# Antibody Fv substitutions against an HTH-like domain-containing protein from Thalassospira marina

Target sequence: MNERDLVNVLNEMYEGAASGEAAVMVHLFGIKYANQIKAADTSPSRLAKLSNVPDSYGVEINKGVNLSKFVSVK

Starting Fv, with VH and VL each numbered sequentially: VH: EVHLVESGGGLVQPGRSLRLSCAASGFTFSTKEMHWVRQAPGKGLEWVSDINSGGYFIGYADSVKGRFTVSRDNAKNSLYLQMNSLRGEDTAIYYCAKLKTIPEPPPIKYLDVWGQGTTVTVSS VL: DIQMTQSPILLSASVGDRVTITCRASQSIGSHLNWYQQRTNGSPRLLIYAASNLYSGVPSRFSGSGSGTDFTLTINSLQPDDEADYYCQQTYTNSPFTFGAGTRLEIK

Folding the sequences together gives this model.
Amino acid sequence: MNERDLVNVLNEMYEGAASGEAAVMVHLFGIKYANQIKAADTSPSRLAKLSNVPDSYGVEINKGVNLSKFVSVK
Amino acid sequence: EVHLVESGGGLVQPGRSLRLSCAASGFTFSTKEMHWVRQAPGKGLEWVSDINSGGYFIGYADSVKGRFTVSRDNAKNSLYLQMNSLRGEDTAIYYCAKLKTIPEPPPIKYLDVWGQGTTVTVSS
Amino acid sequence: DIQMTQSPILLSASVGDRVTITCRASQSIGSHLNWYQQRTNGSPRLLIYAASNLYSGVPSRFSGSGSGTDFTLTINSLQPDDEADYYCQQTYTNSPFTFGAGTRLEIK
């Protein structure tokens, strides 16, 4: 899964979020795709810049990646 | 309602240029990857080009590389195809299409909405 | 590039028949295979995505199967409206997405 695919998925999850759940969906992206983000030549900061999420949401992606050690998406 | 409408086709001589437009409505255009697909008379579908939501990732079929340029204006909900140095083999109906991405690892992708097409005829 | 080989090129069948159309990829594409229908003078429309998933609004007489390199579109109880060209498409690669050459289905 490359950087382009990760950006497309991030945009879909962000746009599909219910009202008040935008940051939640970005956290879930980081949890669900943590291994793919680590394996790709990219970063949470770069993924946010290449996508339609606010640039500051690179922090929210990174929180999801860190949470992936402890939780999984149902 | 989701709609894609192509325009800008016509009859042109070889070596000339045309610019195709695709107007989008009924969905958030700025978050969607867009594709150009063409169909020569009596032939099958041929992928031509794609451009991702932000314009950072662009692809072309080998047959059009160096001659065609895809672009988008997200503020105008519009996709474009600049076609230079046109040849007889570029004669086709040109469709724009929207990519749907389902968030799975790996993601599931399909072209869920197509325009009606615009006809380009390149003839001496 | 991944090549997609469809067969048959032309298929003739009667209303009520069960027909199958096959698509073979030049390398494994997992389940990243879509089927499109195009009626005369119409735009393509999605029937099946990810090898076997029926797209919303598509009649249940359409079904897809396969993985890896060999894929099948099946139409049960053929209807007059099913007269069309059918295309497979791989989406395993991002650029290019590759279409098969198509199968023309004619109703007797």

All structures and outcomes here come from computational prediction, not from measurement.

## CDR-H3 and CDR-H1 against the target's helices

The first design, VH Pro103Arg, is predicted to bind far less well than the starting Fv, which serves as the initial baseline. The proline, in CDR-H3, rests against target Val9 and Met13 while its backbone hydrogen-bonds to target Lys32 and Tyr33. With arginine, the complex cannot be modelled reliably, so the cause is uncertain. The large guanidinium group may fit poorly where a compact ring sat.

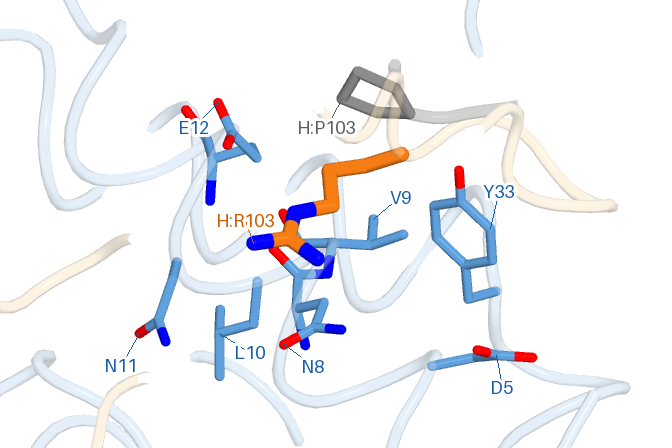
VH Pro103Arg is laid onto the earlier design's pose near target Val9, Glu12 and Tyr33, with the old side chain gray, the new one orange and target residues blue. These views use one predicted model apiece and draw its polar contacts as dashes; the text follows the consensus of the predictions, so the two can differ.

VH Thr31Asn, in CDR-H1, does essentially nothing to predicted binding. Threonine hydrogen-bonds to target Glu15 and touches target Asn52. Asparagine keeps the hydrogen bond and leans on Glu15 instead, so one small, neutral side chain seems able to stand in for another. The baseline is unchanged.

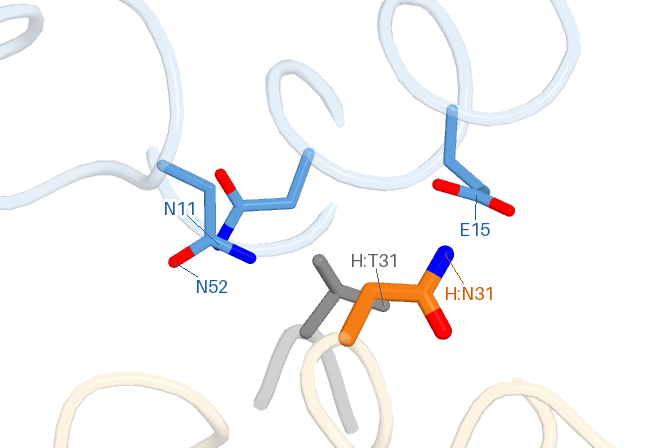
VH Thr31Asn is shown with target Asn11, Glu15 and Asn52.

VH Thr101Asp/Pro103Lys also leaves modelled binding about as it is, and the pair is not adopted. Thr101 lies against target Asn8, whereas the aspartate sits near the like charge of target Asp5. Lys103 keeps the contact with target Val9 and forms a salt bridge to Glu12, but lacks the proline's other contacts. Gains and losses may cancel, although the two effects cannot be separated. Position 103 can evidently hold a positive charge in this combination.

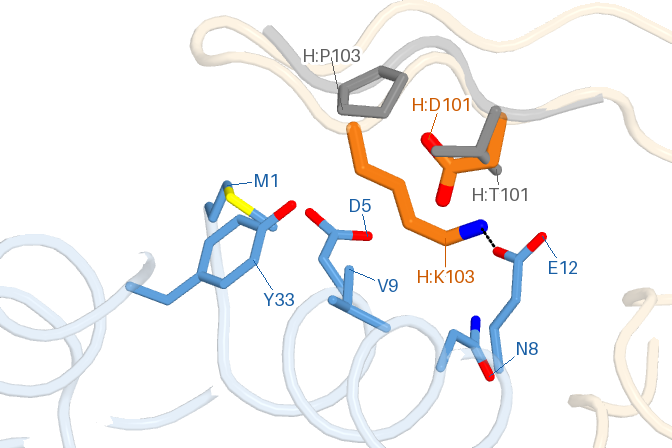
VH Thr101Asp/Pro103Lys is shown near target Asp5, Asn8, Val9 and Glu12, with the old binder laid onto the new pose.

## CDR-H2 between target Glu3 and Leu50

With VH Phe57Tyr, predicted binding improves. Phenylalanine lies against target Glu3 and Arg4, at the start of a helix. Tyrosine stays against Arg4 and adds a hydrogen bond to Glu3, so its hydroxyl probably gives the carboxylate a partner that the bare ring cannot offer. Although VL Ser95 loses its hydrogen bond to target Arg4, this design becomes the baseline.

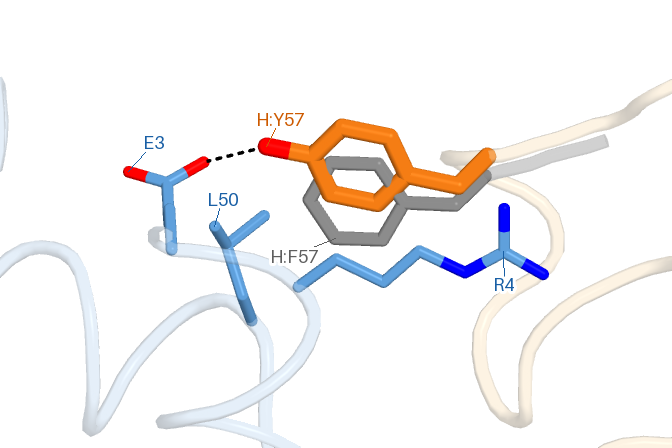
VH Phe57Tyr is shown with target Glu3, Arg4 and Leu50.

VH Ser53Leu lowers the expected affinity. Serine hydrogen-bonds to target Asn11, while leucine makes only packing contacts, with target Val7, Asn11 and Ser51. VL Asn94 also loses its hydrogen bond to target Asp5. The added nonpolar surface apparently does not repay the loss of hydrogen bonding at this largely polar site, and serine stays.

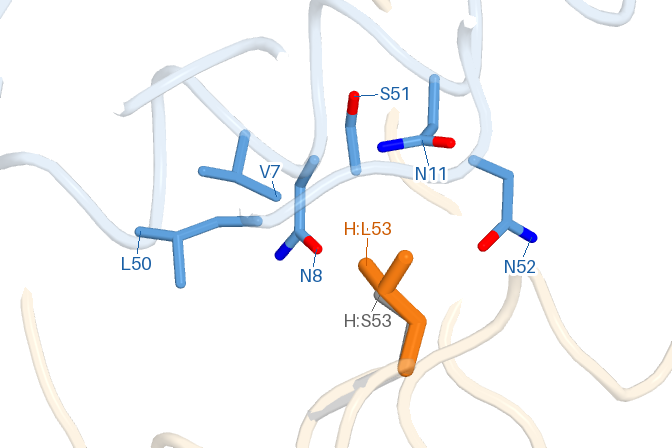
VH Ser53Leu is shown with target Val7, Asn11, Leu50, Ser51 and Asn52.

VH Tyr56Arg presumably makes the Fv a far weaker binder than the baseline. Both side chains touch target Leu50, but arginine brings a positive charge close to target Arg46. Repulsion, together with the loss of an aromatic face against the leucine, is the likely cost. Tyrosine is retained.

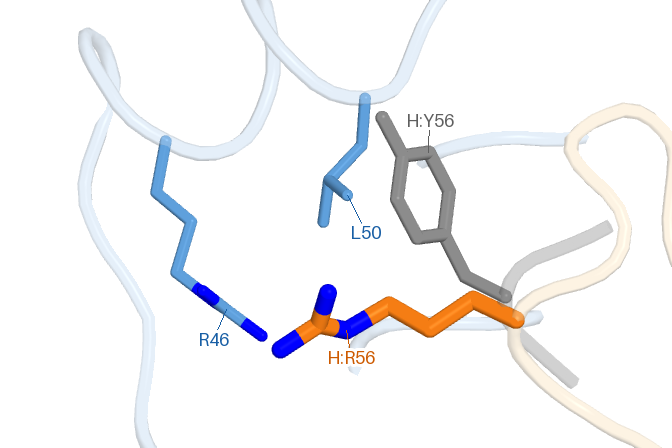
VH Tyr56Arg is shown with target Arg46 and Leu50.

## The CDR-H3 tip and the target's N-terminal region

VH Glu104Ile reduces predicted binding and is set aside. Either residue hydrogen-bonds to target Tyr33 through its backbone, so the contacts do not explain the decline. A branched, nonpolar side chain may suit the loop's shape or its exposure to water less well than glutamate.

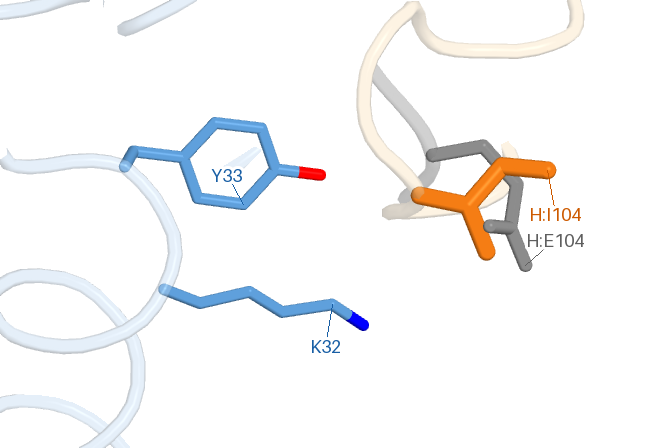
VH Glu104Ile is shown with target Lys32 and Tyr33.

VH Thr31Lys sharply weakens modelled binding. In the baseline, threonine sits against target Asn11 and Asn52 and hydrogen-bonds to Glu15. Lysine merely touches Glu15, without forming the salt bridge that their opposite charges might suggest. Nearby, VH Thr28 and Ser30 lose hydrogen bonds, and the VH Lys32 salt bridge shifts from target Glu15 to Glu12. The long side chain appears to unsettle CDR-H1, and it is not kept.

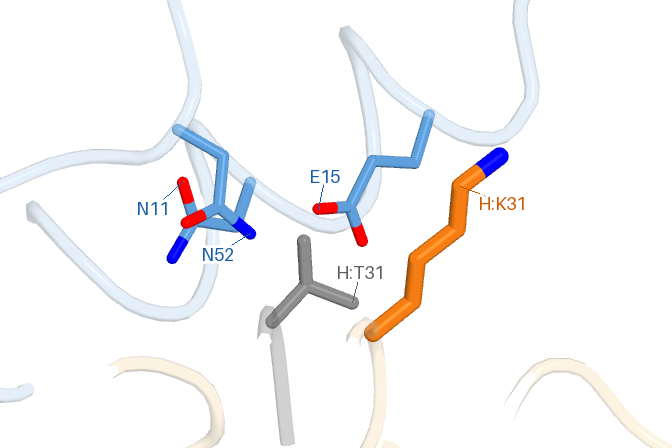
VH Thr31Lys is shown with target Asn11, Glu15 and Asn52.

For VH Asn52Tyr, in CDR-H2, predicted binding deteriorates greatly. The asparagine only grazes target Arg4, whereas tyrosine lies against both Arg4 and Val7. That extra contact does not itself account for the result. One possibility is that the ring crowds Arg4, which forms salt bridges with VH Glu33 and Asp50. The baseline keeps asparagine.

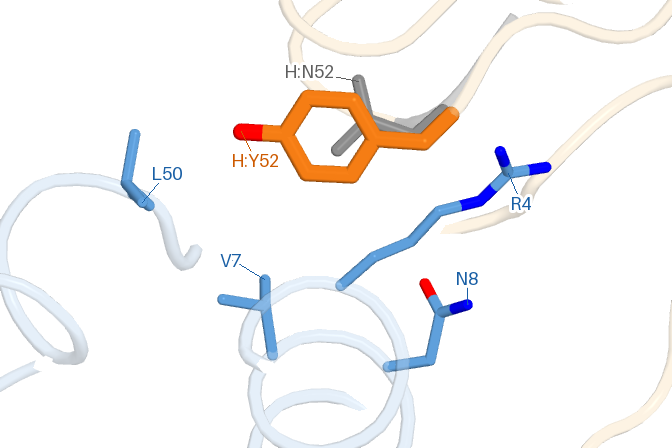
VH Asn52Tyr is shown with target Arg4, Val7, Asn8 and Leu50.

VH Thr31His compromises computed affinity, though less severely than lysine does. Histidine touches target Glu15 and Asn52, but gives up the threonine's hydrogen bond to Glu15 and its contact with Asn11. VH Ser30 again loses a hydrogen bond to target Asn52. The ring is probably too bulky for this spot, and threonine remains.

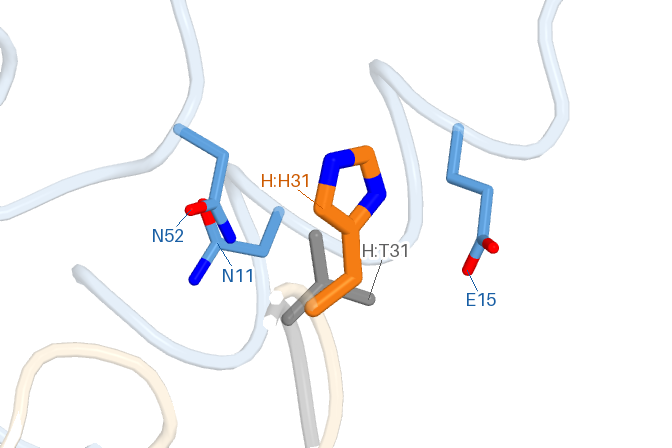
VH Thr31His is shown with target Asn11, Glu15 and Asn52.

VH Pro107Lys is expected to bind far less well than the baseline and is dropped. The proline rests on target Met1 and Asp5. No dependable binding arrangement emerges for the lysine variant, so its contacts are unknown. Proline restricts backbone motion, and removing it may loosen CDR-H3 as well as taking away a compact nonpolar surface.

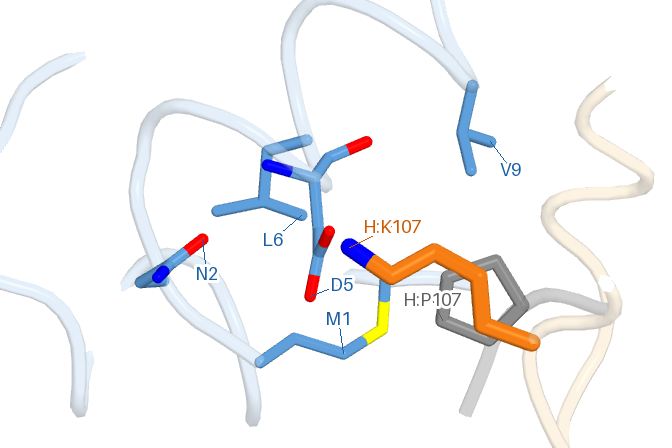
VH Pro107Lys is laid onto the earlier design's pose near target Met1, Asn2, Asp5 and Val9.

## The heavy-chain loops around target Asn52 and Tyr33

VH Ser53Asn improves predicted binding. It trades the serine's hydrogen bond to target Asn11 for bonds to the backbone of target Leu50 and to target Asn52, while VH Ser30 gives up a bond to that same asparagine. The amide reaches farther than a hydroxyl and can both donate and accept hydrogen bonds. Set beside the leucine result, this suggests that the site rewards polar pairing over nonpolar bulk. The design becomes the baseline, carrying Tyr57 and Asn53.

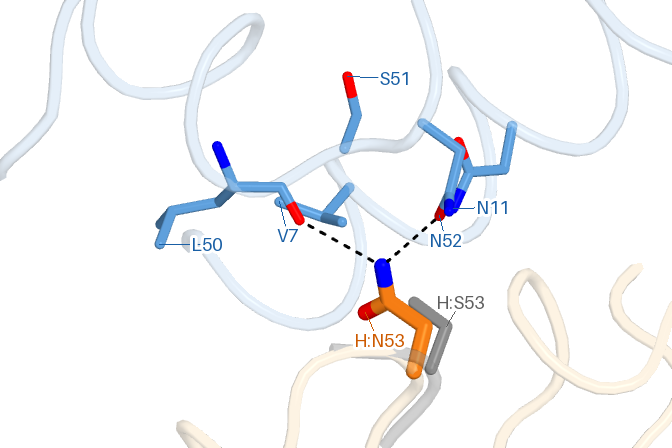
VH Ser53Asn is shown with target Asn11, Leu50, Ser51 and Asn52.

VH Thr31Asp greatly weakens modelled binding and is not adopted. Aspartate still touches target Asn11 and Asn52, and it hydrogen-bonds to the latter as VH Asn53 loses its own bond there. However, it replaces the threonine's hydrogen bond to target Glu15 with a close approach of two negative charges. Since the similarly sized asparagine is tolerated on the starting baseline, charge is the likely problem.

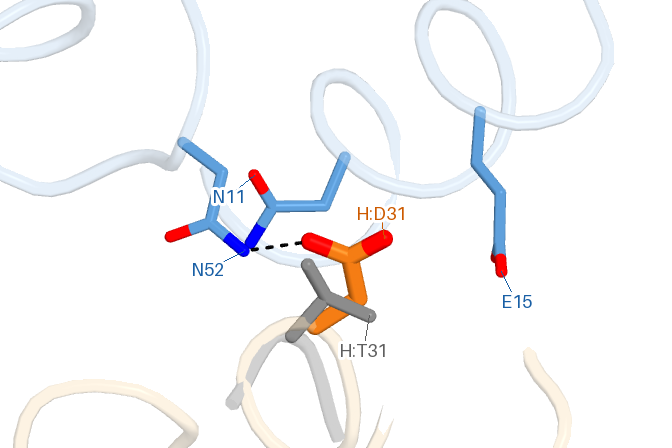
VH Thr31Asp is shown with target Asn11, Glu15 and Asn52.

With VH Ile102Tyr/Glu104Phe, predicted binding declines, and the baseline stands. Position 102 has no consistent contact with the target as either residue, and Phe104 simply keeps the backbone hydrogen bond to target Tyr33. Between them, VH Pro103 loses contact with target Val9 and Glu12, while VH Pro105 and Pro107 each pick up a contact. The rings seem to shift the loop without engaging the target themselves, though neither can be singled out.

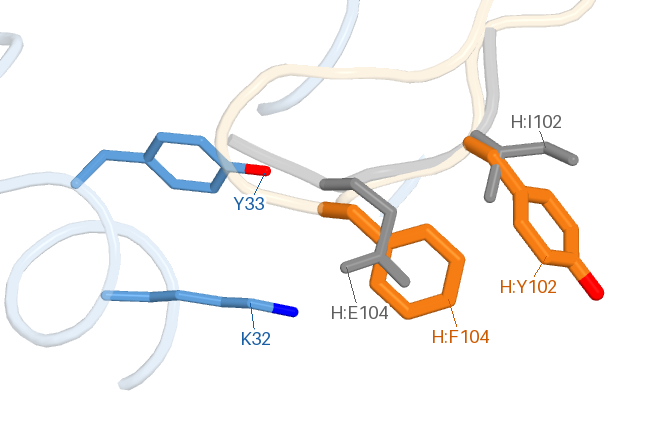
VH Ile102Tyr/Glu104Phe is shown with target Lys32 and Tyr33.

VH Tyr57Ile lowers the expected affinity. Isoleucine still touches target Arg4 but cannot hydrogen-bond to Glu3, and both VH Ser30 and Asn53 lose bonds to target Asn52. Tyrosine, which is retained, thus outperforms two nonpolar alternatives, consistent with a useful role for its hydroxyl.

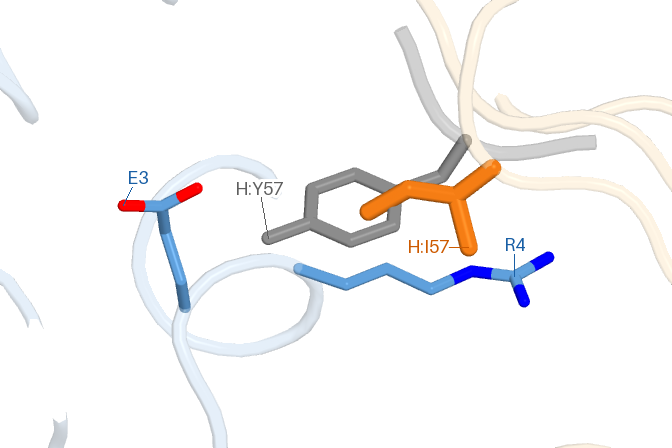
VH Tyr57Ile is shown with target Glu3 and Arg4.

VH Thr31Ala/Pro105Ile presumably makes the Fv a better binder than the baseline. Alanine gives up the threonine's hydrogen bond to target Glu15, but nestles against Asn11, Glu15 and Asn52, with its backbone bonding to Asn11. In CDR-H3, Pro105 touches only target Tyr33, whereas isoleucine spreads across Lys32, Tyr33 and Gln36. A closer fit in CDR-H1 and broader packing on this helix could each contribute, but neither substitution is tested alone. Both are carried forward.

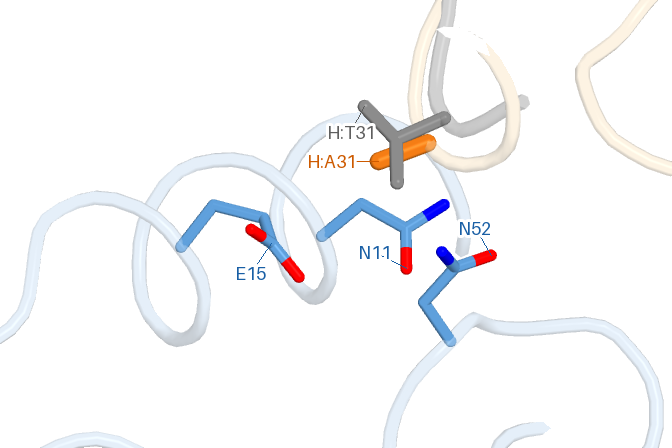
VH Thr31Ala is shown with target Asn11, Glu15 and Asn52.

## The interface as a whole

The best design combines VH Thr31Ala/Ser53Asn/Phe57Tyr/Pro105Ile with an unchanged VL. It is predicted to bind far better than the starting Fv, and its interface is modelled with confidence.

Final Fv: VH: EVHLVESGGGLVQPGRSLRLSCAASGFTFSAKEMHWVRQAPGKGLEWVSDINNGGYYIGYADSVKGRFTVSRDNAKNSLYLQMNSLRGEDTAIYYCAKLKTIPEIPPIKYLDVWGQGTTVTVSS VL: DIQMTQSPILLSASVGDRVTITCRASQSIGSHLNWYQQRTNGSPRLLIYAASNLYSGVPSRFSGSGSGTDFTLTINSLQPDDEADYYCQQTYTNSPFTFGAGTRLEIK

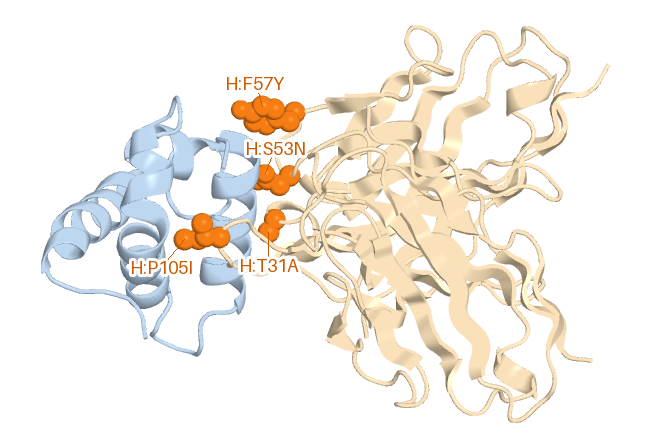
The whole final complex is shown with the target pale blue, the binder pale orange and the side chains that differ from the start as orange spheres.

The predictions favor a binder that complements the charges along the target's N-terminal helix. VH Glu33 and Asp50 pair with target Arg4, VH Lys109 with Asp5, and VH Lys32 and Lys100 with Glu12, although none of these binder residues is varied here. VL contributes little beyond Asn94, which meets target Asn2 and Arg4.

In CDR-H2, the favored side chains are a tyrosine at 57 to reach target Glu3, an amide at 53 for the target's Leu50 backbone and Asn52, and an aromatic ring at 56 against Leu50. In CDR-H1, position 31 does best small and uncharged. In CDR-H3, the models support keeping Pro103, Glu104 and Pro107, with a branched nonpolar residue at 105 against target Tyr33, seen only together with Ala31.

The predictions disfavor bulk at VH 31 and 52, an acid at 31 beside target Glu15, a base at 56 beside target Arg46, and purely nonpolar residues at 53, 57 and 104. They also caution against replacing Pro103 or Pro107 alone with a long basic side chain.